Engineer: Which surface of the target does the binder cover?

Analyst: A patch of loops on a CUB domain-containing protein from Adineta. The binder, a 63-residue miniprotein, meets it with helix 1 and strand 2. All structures and binding effects here are computed, not measured, and may be mistaken.

Engineer: The target sequence, possibly a single domain, is: MIDQPVCPPITTLISLDSIDGAVYGIHGTKINQDSQASQPGLLSGHYPTDHSPANACDGATSTKYLNFGRCPEYIDDITCGLDTGFYLELKRGASLVTGLQICTANDFPERDPLTVSMEGSNQSGASLNLGSSWTLIYNGPSGLQTNPGRLTCGIMQLMNNSIQYKSYRFLVSSKRGYGNSVQYSEVKLFGY

The starting binder is: MYEVVVEIEAPNFEAAHKQLYEIKEGYLKLFKEKLGLDLKLKKARLEQIGENRYRVTIWYEER

Folding the sequences together gives this model.
């Protein structure tokens, strides 16, 4: 009866449709810290209006999210765009995320994330701004260590997570090279 | 196009950014007040070149 090998469970792409369609861009934020809200613009802590956080969650590699982080648009260094990301509350409800895949944007490979983190929460609303609401489930490579090209998804990263969370927070802690920002076309979450 | 290159000492990137900002504004003022050049910032780059050592490169262009 059990003579056949058990196939590993197949992870499924999780819909990132969010409550109220909201994807909250953040900057100046590290693991376990309170989120600092990003705004549209070209100053530090901003994202260009046409490269908003929702573009990382829309299922298309033809759109990108770009965040300047600590740098205004005119500064170019290895730290620009670090400690930025987004969080969202999933419309589908609590989901078990066990896989992460990040896809590159259309240009400037030096802006690609190299190390990233994922945190989960079962809090809601304004509580999601608090660092204490989040539980770390991944901190490691983005899967883009080797440049896969543009508009291209990197190697999926597996995470050791056994808890269904309603909300997820994504942060970038290092990038490929000198640039004014961090950017990516998609963050894909996989699980059950 | 005009280029300024300065090496600075700073304990980390955050401190180096503060110095870069001051250097950037200082040269803009110098260009205008001493040389009669009305420039605007084009780009700046901050490179770590050693422990607590950074190279600041600033590019300016005419308005």
């Amino acid at each position: 009866m059990i003579d056949q090998p058990v196939c590993p469970p197949i992870t499924t792409l999780i819909s990132l449709d969010s409550i109220d369609g909201a994807v909250y861009g953040i900057h100046g934020t590290k693991i376990n810290q309170d989120s600092q809200a990003s705004q549209p613009g070209l100053l530090s802590g901003h994202y260009p209006t046409d490269h908003s956080p929702a573009n990382a969650c829309d299922g298309a590699t033809s759109t990108k999210y770009l965040n300047f982080g600590r740098c205004p648009e005119y500064i170019d260094d290895i730290t620009c765009g670090l400690d930025t990301g987004f969080y969202l509350e999933l419309k589908r409800g609590a989901s078990l995320v066990t896989g992460l895949q990040i896809c590159t944007a259309n240009d400037f490979p030096e802006r690609d994330p190299l190390t990233v983190s994922m945190e989960g929460s079962n809090q809601s609303g304004a509580s999601l701004n608090l660092g204490s609401s989040w539980t770390l489930i991944y901190n490691g490579p983005s899967g883009l260590q080797t440049n896969p090209g543009r508009l291209t998804c990197g190697i999926m990263q597996l995470m050791n997570n056994s808890i269904q969370y309603k909300s997820y927070r994504f942060l970038v802690s290092s990038k490929r090279g000198y640039g004014n920002s961090v950017q990516y076309s998609e963050v894909k979450l996989f699980g059950y | 196009m005009y280029e300024v290159v300065v090496e600075i000492e700073a304990p980390n990137f955050e401190a180096a950014h503060k110095q870069l900002y001051e250097i950037k504004e200082g040269y803009l003022k110098l260009f205008k007040e001493k040389l009669g050049l009305d420039l605007k910032l084009k780009k700046a780059r901050l490179e770590q070149i050693g422990e607590n050592r950074y190279r600041v490169t600033i590019w300016y262009e005419e308005r």

Each candidate alters the incumbent, the best design so far. Binder H17, in helix 1, rests against target R70 and hydrogen-bonds to D77. What would you anticipate for binding from H17Y?

Analyst: A predicted decline. No reliable pose emerges, so the cause is unclear, though the larger ring may not fit these surroundings.

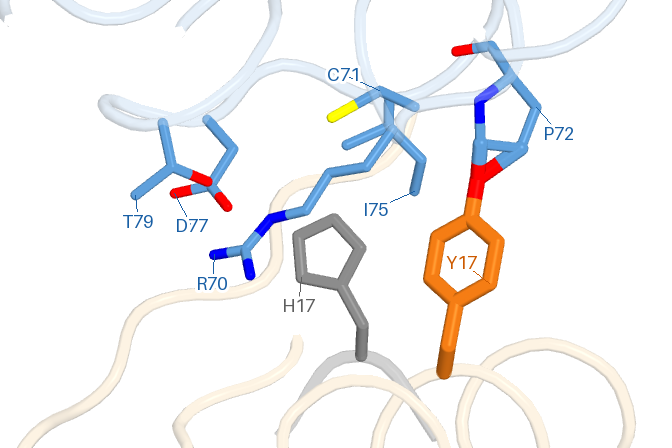
H17Y near target R70, I75 and D77, with the old side chain gray, the new one orange and target residues blue. The close-ups each come from a single predicted structure, whose polar contacts are dashed; the text follows the consensus of the predictions, so the two can differ.

Engineer: Binder L46, in strand 2, makes a backbone hydrogen bond with target D76 and touches D77. Describe the change in predicted affinity from L46Y.

Analyst: It falls, and the docking becomes uncertain. Tyrosine has the same backbone to offer, so its side chain is the likely obstacle.

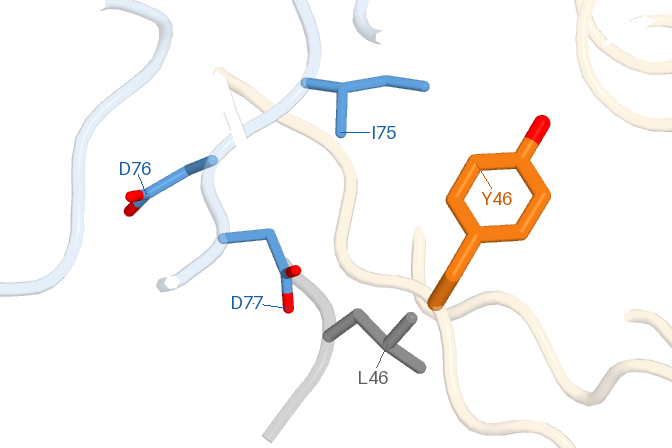
L46Y beside target I75, D76 and D77.

Engineer: Binder F13, in helix 1, lies on target D77, I78 and T79. Is F13M neutral for binding?

Analyst: Yes, about neutral in the prediction, so F13 stays. Methionine settles against target R70 instead, suggesting that the ring's contacts are replaceable.

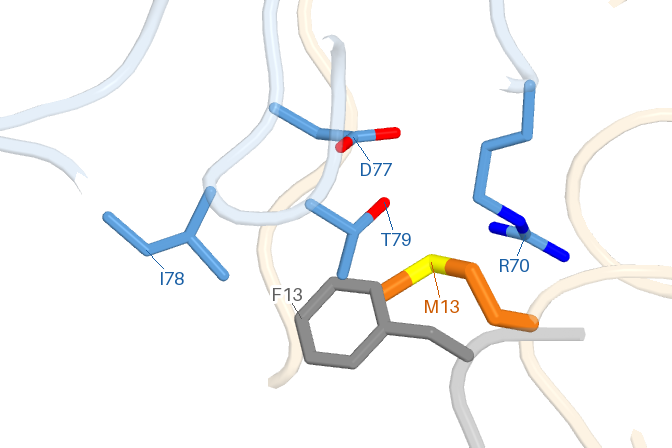
F13M with target R70, D77, I78 and T79.

Engineer: Next to F13, binder E14 only grazes target R70. Does F13L with E14Y leave binding intact?

Analyst: No, the pair impairs predicted binding and leaves the pose unresolved. Either change could be responsible.

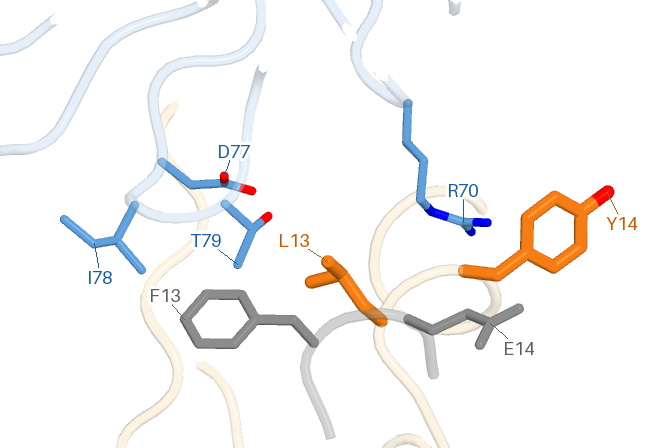
F13L and E14Y with target R70, D77, I78 and T79.

Engineer: Would F13R, replacing that same ring on target D77, I78 and T79, be a step backward?

Analyst: No, a predicted step forward, and it becomes the incumbent. R13 lies against D77 and T79 and forms a salt bridge with D77. A positive charge probably suits this acidic spot, enough to outweigh losing the I78 contact and binder H17's contact with target R70.

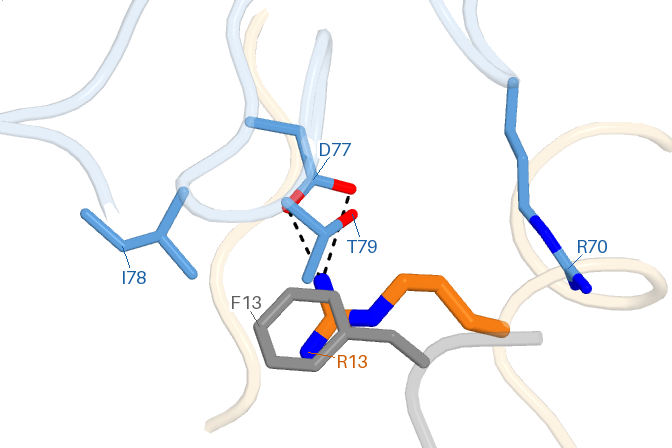
F13R among target R70, D77, I78 and T79.

Engineer: Binder A44, in strand 2, pairs its backbone with target Y74 and D76. What do you expect from A44G?

Analyst: Essentially no predicted difference, so alanine remains. Glycine keeps the backbone hydrogen bonds to both, implying that the methyl group adds little.

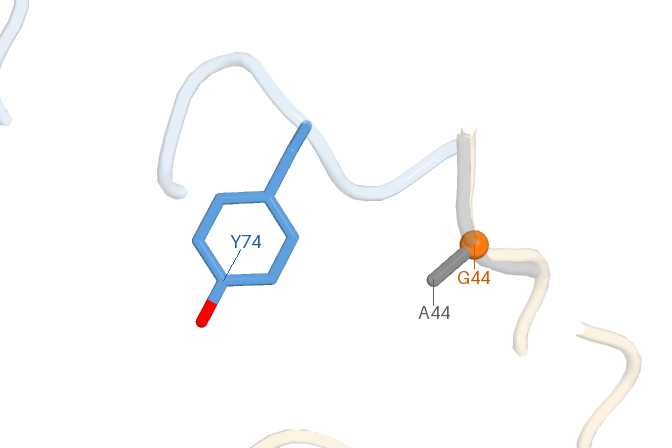
A44G next to target Y74.

Engineer: Binder R45, on the same strand, touches target D76 and Y178 and has a salt bridge to D76. How does predicted affinity respond to R45F?

Analyst: It falls steeply, with no dependable pose. Phenylalanine cannot pair with a charge, and its rigid ring may sit poorly beside the aspartate.

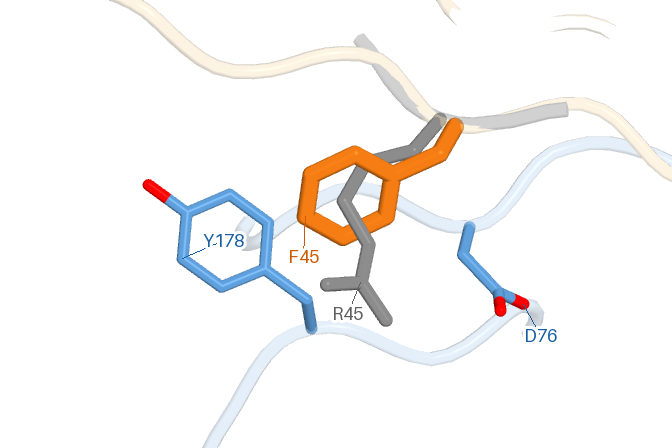
R45F with target D76 and Y178.

Engineer: Binder R13 contacts target T79 and bridges to D77. Is R13S a neutral change?

Analyst: No, it is predicted to be detrimental. Serine hydrogen-bonds to target R70, and binder A44 gains contact with target Y74, but these apparently cannot replace arginine's reach and charge.

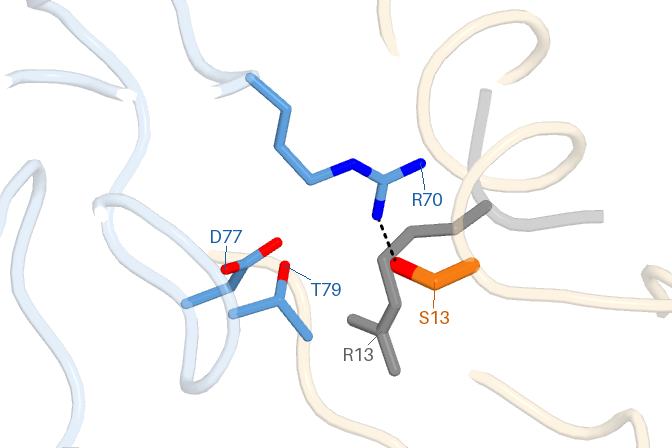
R13S near target R70, D77 and T79.

Engineer: Binder K43, in strand 2, lies against target D76 in a salt bridge. Does binding survive K43E?

Analyst: No, predicted binding suffers badly, and the binder has no clear placement. Swapping an attraction for two facing negative charges is the probable reason.

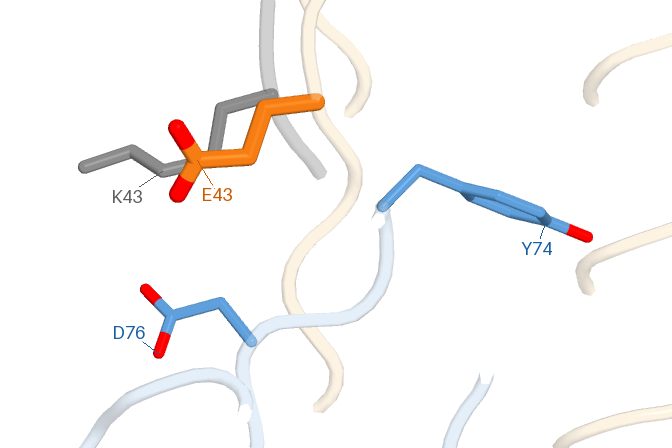
K43E beside target Y74 and D76.

Engineer: Binder H17 now touches target I75 and hydrogen-bonds to D77, while K43 bridges to D76. Would H17Y with K43R set the design back?

Analyst: No, predicted binding advances, and both carry forward. Y17 keeps the D77 hydrogen bond and spreads over target R70, C71 and I75. R43 preserves the D76 bridge, despite approaching the like charge of target R111. Broader packing may help, but neither change can take sole credit. H17Y alone hurts the starting binder, so its effect may depend on having R13 or R43.

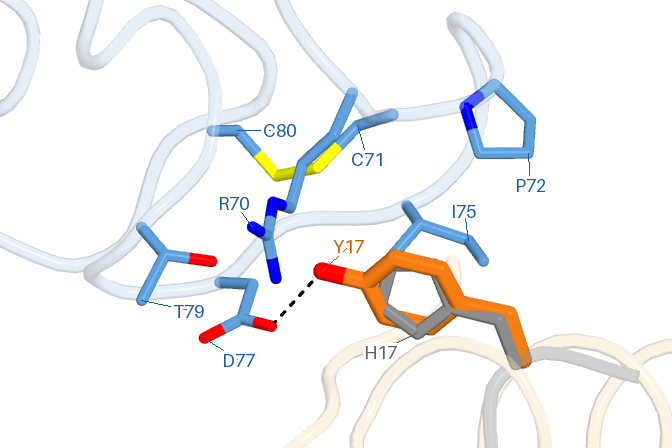
H17Y among target R70, C71, I75 and D77.

Engineer: Binder E47, in strand 2, rests on target Y178. What would you anticipate from E47V?

Analyst: A predicted improvement, giving a new incumbent. Valine touches the same ring, so the contacts alone don't explain it. Plausibly a nonpolar, strand-favoring residue suits that spot, and shedding negative charge helps near an acidic loop.

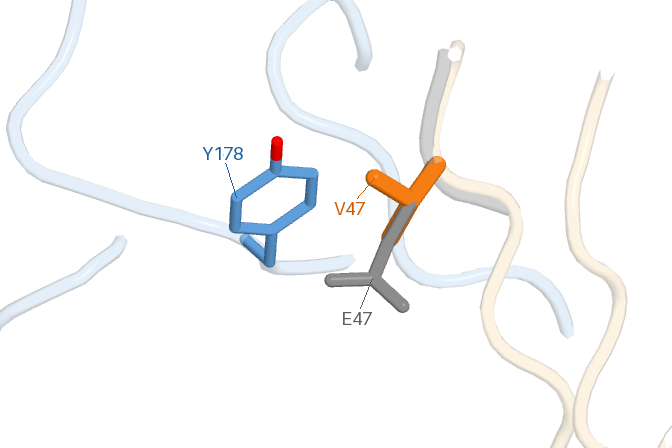
E47V against target Y178.

Engineer: Binder R13 bridges to target D77 and touches T79; Y17 covers C71 and I75 and hydrogen-bonds to D77. What happens to predicted affinity with R13N and Y17K?

Analyst: It drops sharply. N13 hydrogen-bonds to D77 and T79, while K17 touches I75, bridges to D77 and hydrogen-bonds to T79. Binder R45 regains a D76 bridge that had lapsed, but leaves target Y178. Losing the C71 and Y178 contacts may outweigh the new polar bonds, though the two changes cannot be separated.

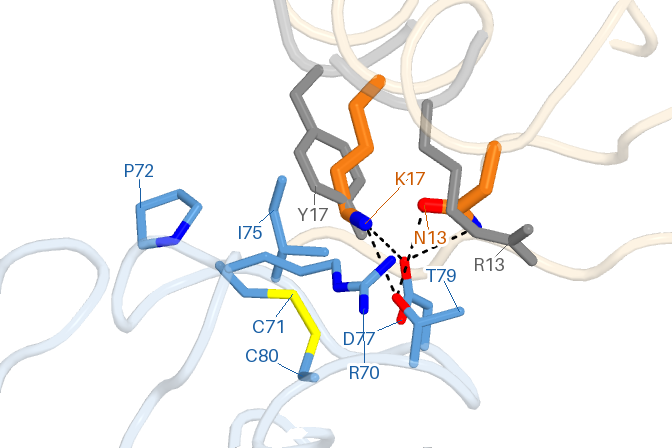
R13N and Y17K with target C71, I75, D77 and T79.

Engineer: Binder L46 still pairs its backbone with target D76 and touches D77. Is L46D neutral?

Analyst: No, it is heavily detrimental in the prediction, which yields no trustworthy pose. It probably trades useful nonpolar packing for repulsion from two aspartates.

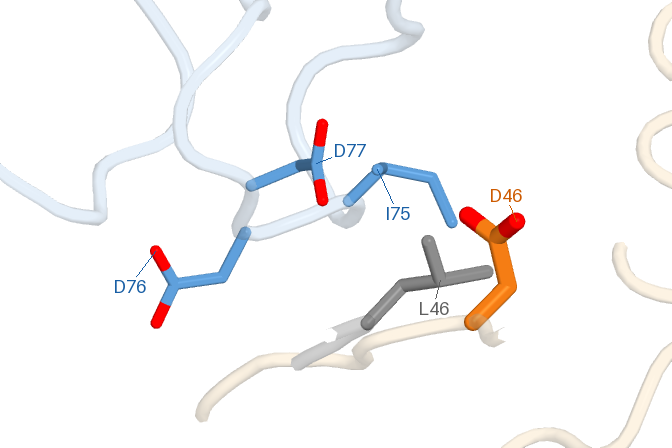
L46D beside target I75, D76 and D77.

Engineer: Does A44W, where the binder's backbone bonds to target Y74 and D76, leave binding intact?

Analyst: No, it severely impairs predicted binding, and no convincing complex forms. Since alanine and glycine both fit, tryptophan likely crowds the loop and prevents backbone pairing.

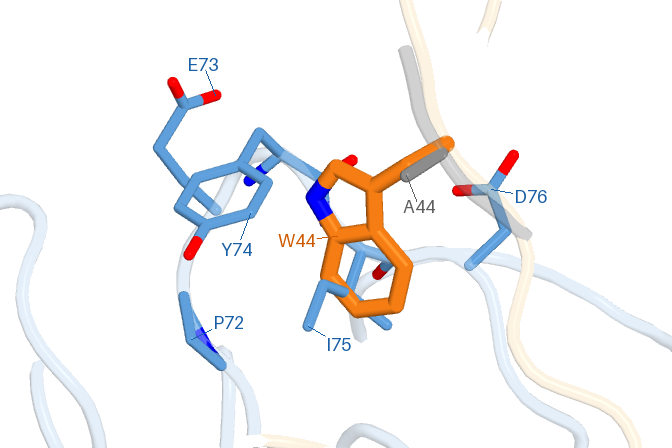
A44W laid onto the earlier design's pose, near target Y74, I75 and D76.

Engineer: Binder E14 skims target R70, and L46 sits against D76 and D77. Would E14Q with L46K be a step backward?

Analyst: Yes, predicted binding worsens greatly, with the pose in doubt. E14Q may contribute, but a positive charge at 46 brings no evident benefit despite the nearby acids. Leucine's shape may matter more.

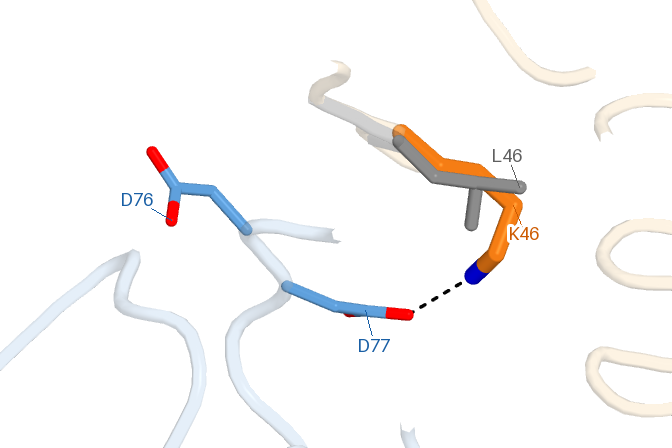
L46K with target D76 and D77.

Engineer: Binder K24, in helix 1, leans on target Y74, and V47 on Y178. What do you expect from K24T with V47M?

Analyst: A large predicted decline. Methionine still reaches Y178, but threonine makes no lasting target contact. Losing lysine's long chain against Y74 is a plausible cause, though V47M could share the blame.

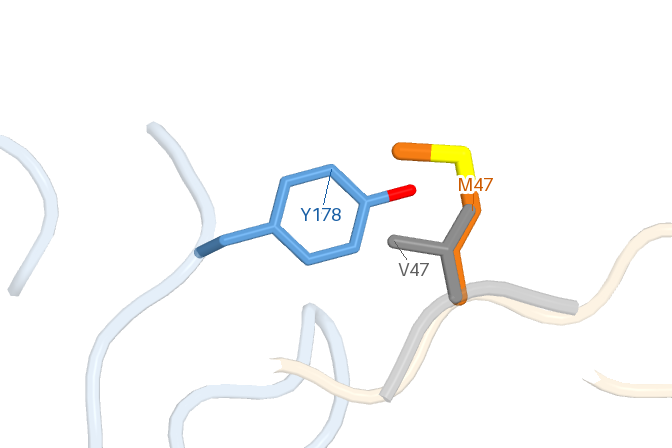
V47M against target Y178.

Engineer: Binder R13 holds target D77 and T79. Describe predicted affinity after R13Y.

Analyst: It falls a long way, and the pose is unsettled. The salt bridge is necessarily gone. Phenylalanine is tolerated in the starting binder, so the extra hydroxyl or crowding with binder Y17 may also matter.

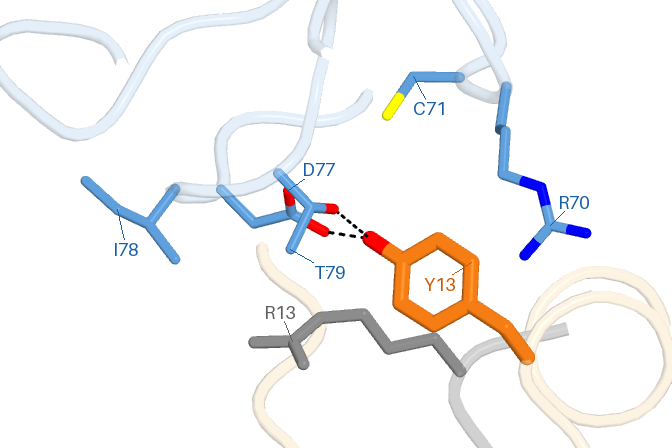
R13Y near target R70, D77, I78 and T79.

Engineer: Binder K24 touches target Y74, and L46 meets D76 and D77. Is K24E with L46E neutral?

Analyst: No, it is predicted to be very damaging, with no credible docking. Both add negative charge facing an acidic loop. The result echoes L46D, but neither change is isolated here.

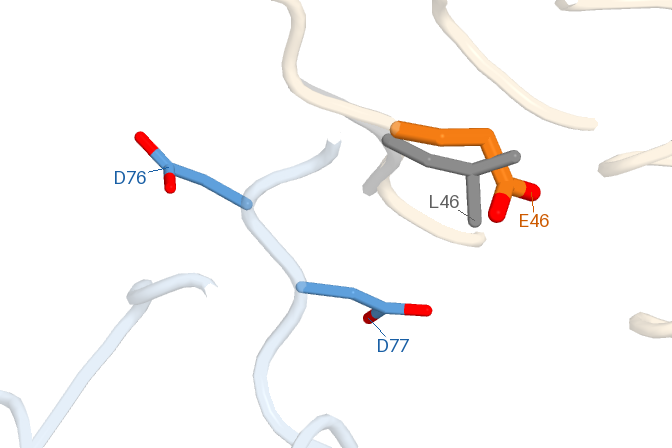
L46E laid onto the earlier design's pose, beside target D76 and D77.

Engineer: Which design comes out best overall?

Analyst: The one carrying F13R, H17Y, K43R and E47V. Its modelled interface is confident, and its predicted binding is far better than at the start. Its sequence is: MYEVVVEIEAPNREAAYKQLYEIKEGYLKLFKEKLGLDLKLKRARLVQIGENRYRVTIWYEER

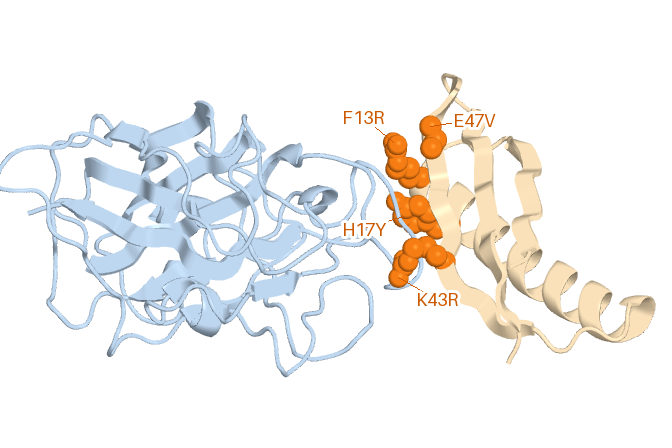
The final complex, with the target pale blue, the binder pale orange and side chains that differ from the start as orange spheres.

Engineer: What does this target want from a binder?

Analyst: The predictions favor a strand whose backbone pairs with target Y74 and D76 through binder positions 44 and 46, with a small residue at 44 and leucine at 46. They favor positive side chains around the target's aspartates: binder R13 at D77, and R43 and R45 at D76.

Around that center, they favor binder V47 on target Y178 and, alongside R13 and R43, Y17 over C71 and I75. Binder L20 on target I75, and K24 and L41 on Y74, complete the packing, though L20 and L41 are untested and K24 is never changed alone. The predictions argue against acids at 43 or 46, bulk at 44, aromatic rings at 45 or 46, and replacing R13 with serine or tyrosine.